Shaping an antibody interface against a FeoA-like domain

How does an antibody grip a surface that offers backbone as much as side chains? Our target, a bacterial ferrous iron transporter FeoA-like domain-containing protein, presents a glycine-rich loop, largely nonpolar strands and a helical patch bearing charges. Every structure and effect described here comes from computer prediction of the interface, not from measurement.

The target sequence: MMRSIPLAMAEVGEKISIQFVAGGRGLQQRLVSMGLNVGSEIEVIGKGAFGPVLITTGDTRLAIGAGMAEKIMVSPLNP

The starting antibody Fv: VH: EVTLKESGPALVKPTQTLTLTCTFSGFSLSASDVGVGWIRQPPGKALEWLANIWGGDVKTYNPSLKNRLTISKDTSKNQVVLTMTNMDPVDTATYYCARLDDYSYAVWGQGTMVTVSS VL: DIQMTQSPSSLSASVGDRVTITCLASEDISKYLAWYQQKPGKAPKLLIYAASSLQSGVPSRFSGSGSGTDYTLTISSLQPEDFATYYCQQQFDAAYTFGGGTKVEIK

The two are predicted to dock like this:
Amino acid sequence: MMRSIPLAMAEVGEKISIQFVAGGRGLQQRLVSMGLNVGSEIEVIGKGAFGPVLITTGDTRLAIGAGMAEKIMVSPLNP
Amino acid sequence: EVTLKESGPALVKPTQTLTLTCTFSGFSLSASDVGVGWIRQPPGKALEWLANIWGGDVKTYNPSLKNRLTISKDTSKNQVVLTMTNMDPVDTATYYCARLDDYSYAVWGQGTMVTVSS
Amino acid sequence: DIQMTQSPSSLSASVGDRVTITCLASEDISKYLAWYQQKPGKAPKLLIYAASSLQSGVPSRFSGSGSGTDYTLTISSLQPEDFATYYCQQQFDAAYTFGGGTKVEIK
Repeated sequence: MMRSIPLAMAEVGEKISIQFVAGGRGLQQRLVSMGLNVGSEIEVIGKGAFGPVLITTGDTRLAIGAGMAEKIMVSPLNP
Repeated sequence: EVTLKESGPALVKPTQTLTLTCTFSGFSLSASDVGVGWIRQPPGKALEWLANIWGGDVKTYNPSLKNRLTISKDTSKNQVVLTMTNMDPVDTATYYCARLDDYSYAVWGQGTMVTVSS
Repeated sequence: DIQMTQSPSSLSASVGDRVTITCLASEDISKYLAWYQQKPGKAPKLLIYAASSLQSGVPSRFSGSGSGTDYTLTISSLQPEDFATYYCQQQFDAAYTFGGGTKVEIK
């Protein structure tokens, strides 16, 4: 039983790791070009209901489009 | 009421840097999930997205132009600034700023025409 | 990057006609798509968001439909004020790509 949720459903302030990508190879490659991989540790710093999810990873701040965020599966760091 | 207005030079010479200011009212860009974007339109041509900025100082740029674009905000003045380097006559366009909410660019400025010519 | 292809690039129609404009995305954008109307000399105006949701103040003769890669804007009975250029825009990723536009002209 996986404890992962879409990034789109993560709460502001939540510290999470990327578990898998539910999209095609193109989406995977796009994440890699942004410096994100399975296992990346990120924090949600902002979001709206249907807008992008704003995150940090290390010193970098990124906007993940709402559609991409539905296909990136994440889980909490350190339950 | 939400409003946005573009300001900057109407004429720029080739190779110069363009600086455009979007002054807005009716919302804040400090810690919100609301953004401001810049979009341009050459005369008779399609809309082209340039850049977005959100309250957390998160920025995105059109990949084909990213080496020429810088977007920033001054939260105390309710302003967003776009800088575009190495202007060329092909960059002649109307430049718009617009508020980006959850869905789309729901509120637009009237646009400002920038001509790049010797 | 996601590319948006609109068709037709232009069309001629009469008042009262049903008009259909198509937007094709290069990949599945899961209904993260908006439609805009632009009249000459004016800023674009948002019509449809989330593929099918009508923006406040937009007449009900405008509708949006589609899923996956294929999206459609329909004007059920064209009015004189509807002669304009229409743009689609994807919001699946943070790049916010516009289509090339469709100009609707009087026949």

Binder residues are marked HC (heavy chain) or LC (light chain), and unmarked residues belong to the target. Numbering is sequential along each chain, following no antibody scheme. Each trial modifies the best design so far, called the working design.

1. The predicted effect of changing LC glutamate 27 to glutamine and LC aspartate 93 to tryptophan is strongly negative for binding. The original acids, in CDR-L1 and CDR-L3, form salt bridges with Arg30, and LC Asp93 also rests against Met68. The variant cannot be placed reliably on the target. Lost charge pairing or the bulky indole could be responsible.

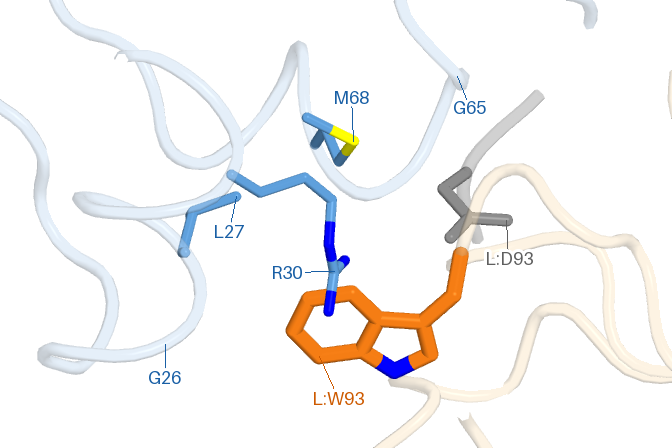
LC aspartate 93 to tryptophan, overlaid on the earlier pose near Leu27, Arg30 and Met68, with the old side chain gray, the new one orange and target residues blue. These views use one predicted model apiece and draw its polar contacts as dashes; a bond that most other predictions lack is treated as absent in the text.

2. With LC glutamine 91 changed to aspartate, we expect a far inferior binder. This CDR-L3 glutamine only grazes Ala66 and Gly67, yet the variant has no dependable docking geometry. Such light contact does not explain the loss; perhaps a charge is poorly tolerated within the loop.

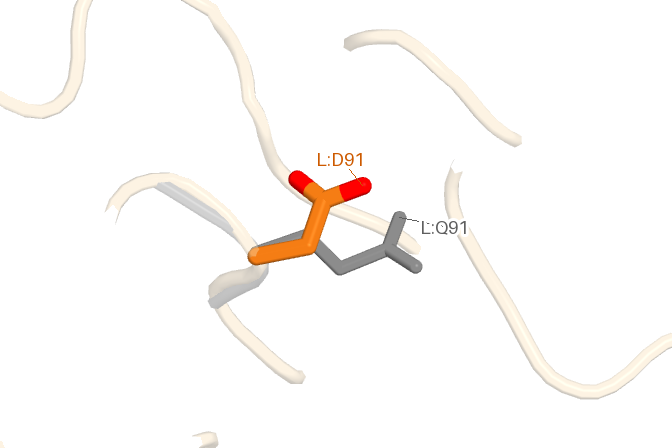
LC glutamine 91 to aspartate, with no target residue near enough to draw.

3. Changing HC valine 58 to isoleucine yields predicted binding about equivalent to the working design's. The CDR-H2 valine brushes Leu54, while isoleucine lies against Gly46, Lys47 and Pro52. A similar branched hydrocarbon seems acceptable, but added contact need not bring an advantage. Valine stays.

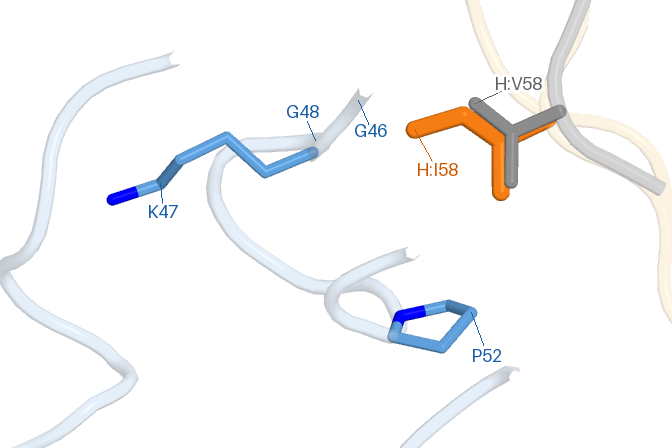
HC valine 58 to isoleucine near Gly46, Lys47 and Pro52, with the old binder overlaid on the new pose.

4. As for LC tyrosine 32 to histidine with LC phenylalanine 92 to isoleucine, the variant is predicted to bind more loosely. In CDR-L1, histidine keeps the contact with Ala66 but loses Gly67 and the hydrogen bond to Glu70. In CDR-L3, isoleucine still meets Gly67 but gives up packing against Met68 and Lys71, and backbone hydrogen bonds to Gly67 and Met68. The LC Asp93 salt bridge also goes. New hydrogen bonds from the HC to the Ile45 and Phe50 backbone apparently cannot offset this reduced hold on the helical patch.

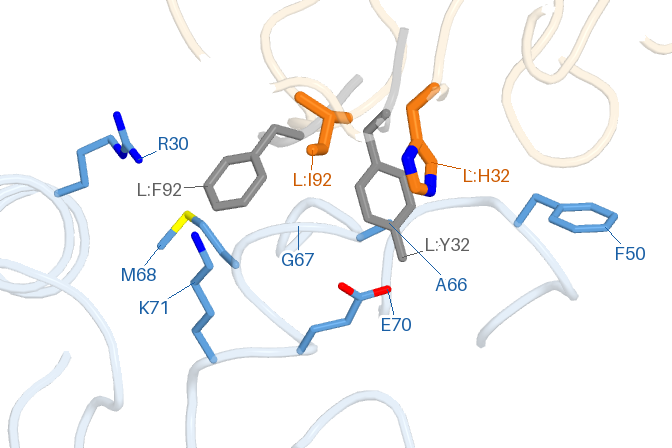
LC tyrosine 32 to histidine and LC phenylalanine 92 to isoleucine beside Ala66, Gly67, Met68, Glu70 and Lys71.

5. Given HC tyrosine 103 to glycine, the variant is expected to surpass the working design in binding. The CDR-H3 tyrosine leans on Phe50, whereas glycine scarcely reaches Gly51 and Pro52. However, neighboring HC Asp102 gains hydrogen bonds to the Phe50 and Gly51 backbone, and LC Phe92 gains a backbone bond to Ala66, although LC Asp93 loses its salt bridge. Removing the ring plausibly gives CDR-H3 the room or flexibility to fit the target loop. We carry this change forward.

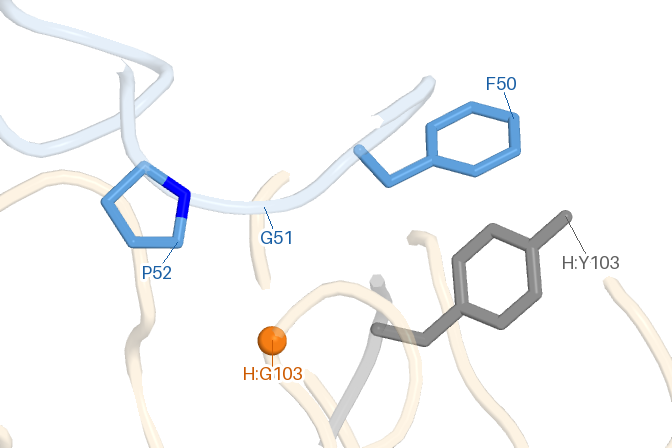
HC tyrosine 103 to glycine beside Phe50, Gly51 and Pro52.

6. We can read HC valine 58 to glutamine with HC threonine 60 to tryptophan as a large predicted loss for binding. In the current working design, the valine nestles against Leu54, Arg61, Leu62 and Ala63, while the threonine skims Ala63. No convincing complex emerges for the variant. A polar amide may suit these strands poorly, or tryptophan may crowd them.

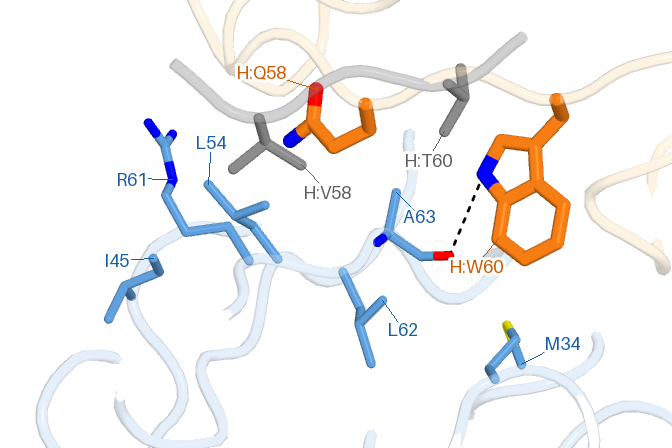
HC valine 58 to glutamine and HC threonine 60 to tryptophan near Leu54, Arg61, Leu62 and Ala63.

7. The computed effect on binding of LC tyrosine 49 to isoleucine with LC phenylalanine 92 to leucine is strongly negative. The framework tyrosine just reaches Phe50, while the phenylalanine contacts Leu27, Gly67 and Met68 and bonds to the helix backbone. Neither replacement holds a steady contact, the binder shifts, and HC Asp102 loses its bond to Gly51. Together with trial 4, this suggests that the LC Phe92 ring helps seat CDR-L3, though neither trial isolates it.

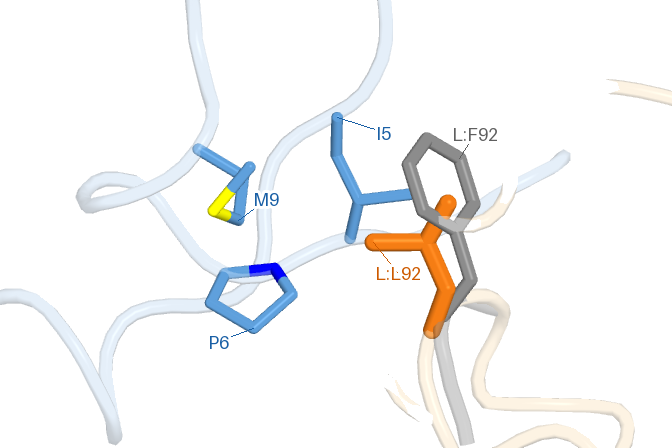
LC phenylalanine 92 to leucine near Ile5, Pro6 and Met9, with the old binder overlaid on the new pose.

8. With HC aspartate 33 changed to arginine, the model gives a roughly equivalent binder. Either CDR-H1 residue only brushes Lys47 and Gly48, which may be why reversing the charge matters little. Elsewhere, LC Tyr49 meets Phe50 and the LC Asp93 salt bridge returns, while LC Phe92 loses its bond to Ala66. The change is not kept.

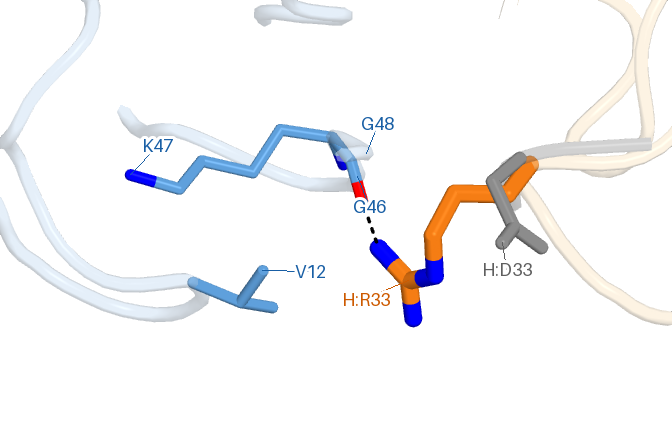
HC aspartate 33 to arginine near Gly46, Lys47 and Gly48.

9. Changing HC valine 58 to tyrosine yields a much looser binder in the prediction. Valine's fit against Leu54 and Arg61 through Ala63 gives way to an uncertain placement of the antibody. Since isoleucine is tolerated in an earlier background, the likely problem is a phenol ring too large for this space.

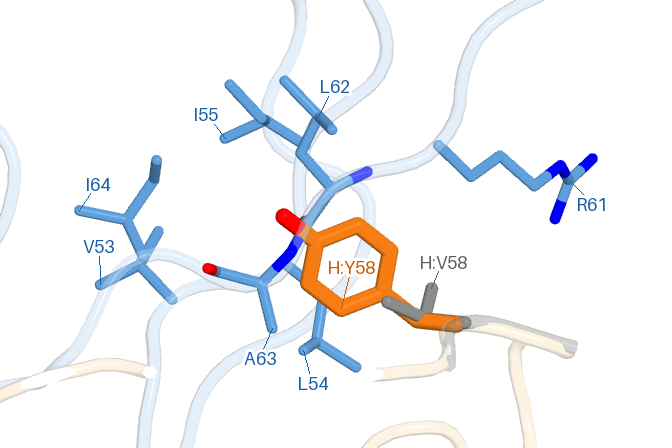
HC valine 58 to tyrosine, overlaid on the earlier pose near Leu54, Arg61, Leu62 and Ala63.

10. Turning to LC tyrosine 32 to tryptophan, modelled binding is weaker. Tryptophan preserves the contacts with Ala66, Gly67 and Glu70, including the hydrogen bond, and adds Phe50. But HC Asp102 loses its bonds to Phe50 and Gly51, and LC Phe92 its bond to Ala66. The larger ring seems to gain local contact at the expense of backbone recognition nearby.

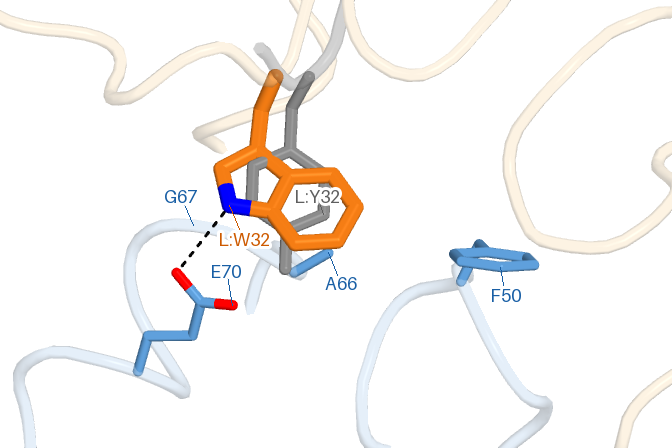
LC tyrosine 32 to tryptophan beside Phe50, Ala66, Gly67 and Glu70.

11. Given HC glycine 56 to alanine and HC threonine 60 to valine, we expect binding to exceed that of the working design. Alanine retains the backbone hydrogen bond to Arg61 and adds packing against Ile45; valine, like threonine, hardly meets Ala63. HC Asp102 trades packing at Ala49 for Gly51. A slightly more nonpolar CDR-H2 may suit the strands, but neither change can be credited alone. Both enter the working design.

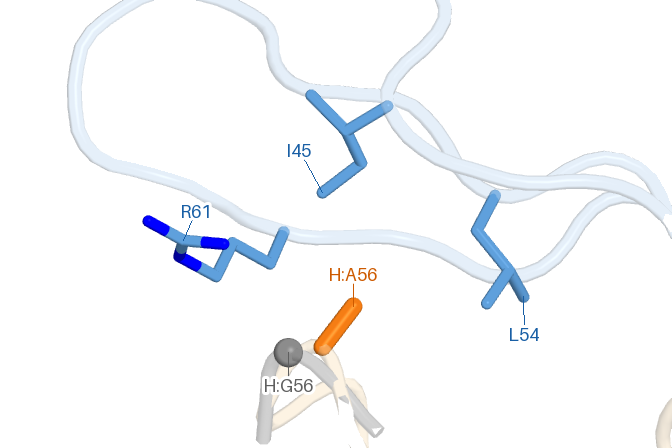
HC glycine 56 to alanine near Ile45, Leu54 and Arg61.

12. HC alanine 56 to tyrosine with LC alanine 95 to serine amounts to a predicted loss for binding. Tyrosine keeps the Ile45 and Arg61 interactions, and neither residue at LC position 95, in CDR-L3, steadily engages the target. These local contacts leave the result unexplained. The cost may be indirect, since HC Asp102 loses packing against Gly48 and a hydrogen bond to the Ala49 backbone.

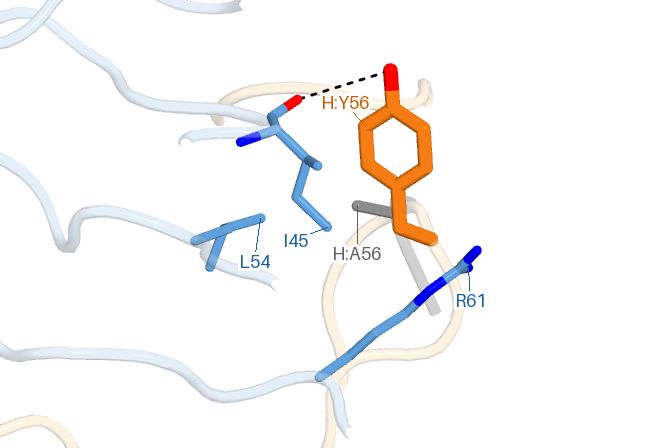
HC alanine 56 to tyrosine near Ile45, Leu54 and Arg61.

13. The effect of HC aspartate 33 to tyrosine on predicted binding is positive. Aspartate contacts only Lys47. Tyrosine lies along Gly46, Lys47, Gly48, Pro52 and Leu54 and hydrogen bonds to the Gly51 and Pro52 backbone, while HC Asp102 gains a backbone-to-backbone bond with Gly51. Glycines leave the main chain exposed, so a flat ring tipped with a hydroxyl probably fits where aspartate and arginine offer little. This becomes the working design.

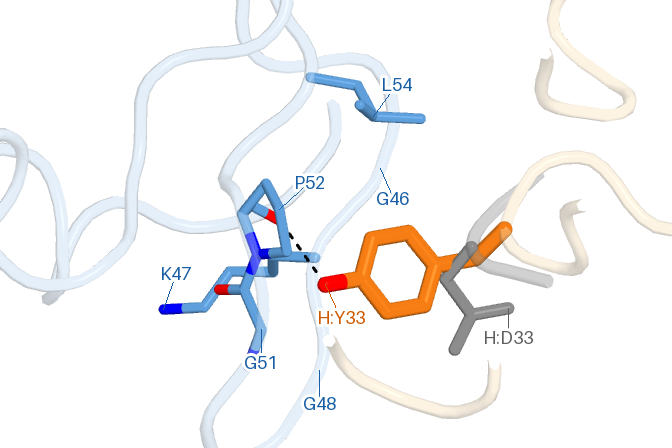
HC aspartate 33 to tyrosine beside Gly46, Lys47, Gly48, Gly51, Pro52 and Leu54.

14. With HC tyrosine 33 changed to asparagine and LC alanine 94 to histidine, the binder is predicted to be far inferior. Asparagine retains only the Lys47 contact, and HC Asp102 loses its hold on Ala49 and its backbone-to-backbone bond with Gly51. In CDR-L3, histidine meets Met34 in place of alanine's partner, Ala63. Trial 13 suggests that losing the tyrosine is costly, although histidine may contribute.

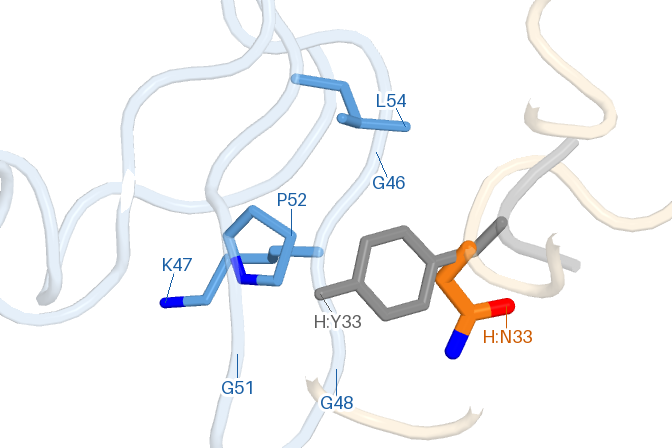
HC tyrosine 33 to asparagine near Lys47, Gly51, Pro52 and Leu54.

15. Changing HC serine 32 to tyrosine yields about the same computed binding. The CDR-H1 serine grazes Ile45 and Leu54; tyrosine settles against Ile45, while the LC Asp93 salt bridge, present again in the working design, disappears. These differences may cancel, or both may be minor. Serine stays.

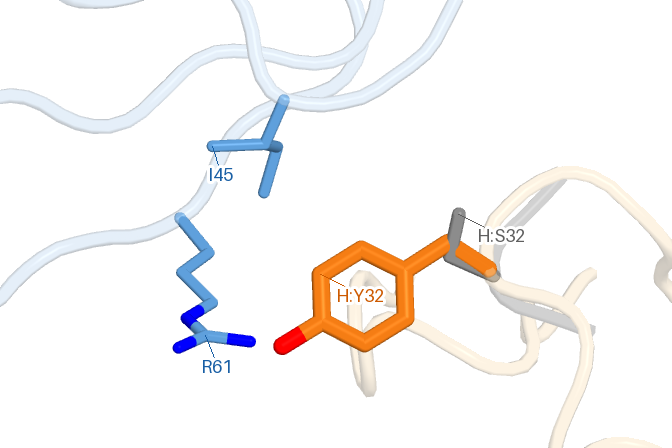
HC serine 32 to tyrosine near Ile45 and Arg61.

The best design is that of trial 13, carrying HC Tyr33, HC Ala56, HC Val60 and HC Gly103 with an unchanged LC. Its interface is modelled with confidence, and its predicted binding is far better than at the start.

Its sequence: VH: EVTLKESGPALVKPTQTLTLTCTFSGFSLSASYVGVGWIRQPPGKALEWLANIWGADVKVYNPSLKNRLTISKDTSKNQVVLTMTNMDPVDTATYYCARLDDGSYAVWGQGTMVTVSS VL: DIQMTQSPSSLSASVGDRVTITCLASEDISKYLAWYQQKPGKAPKLLIYAASSLQSGVPSRFSGSGSGTDYTLTISSLQPEDFATYYCQQQFDAAYTFGGGTKVEIK

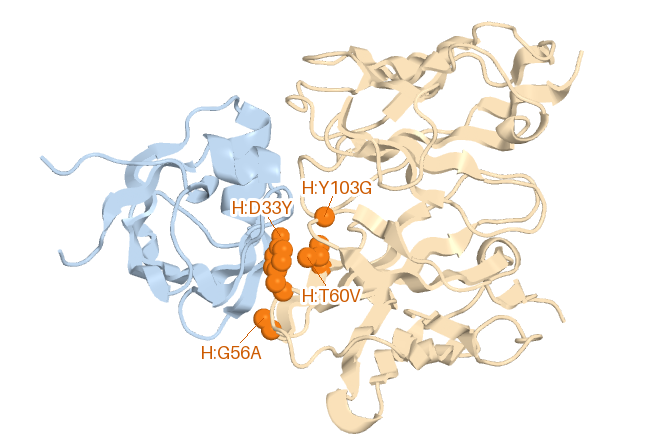
The whole final complex, with the target pale blue, the binder pale orange and side chains that differ from the start as orange spheres.

What does this target want? At the glycine-rich loop, the predictions favor backbone recognition by tyrosine at HC 33 and aspartate at HC 102, with glycine at HC 103. Over the strands, they favor modest nonpolar side chains beside the unvaried HC Trp54: valine at HC 58, and alanine at HC 56 paired with valine at HC 60. At the helical patch, they favor retaining LC Tyr32 and LC Phe92, with an acidic partner for Arg30, although the LC Asp93 salt bridge itself seems dispensable. They argue against tyrosine at HC 58, tryptophan at LC 32, aspartate at LC 91, and added bulk that costs HC Asp102 its hydrogen bonds to the target backbone.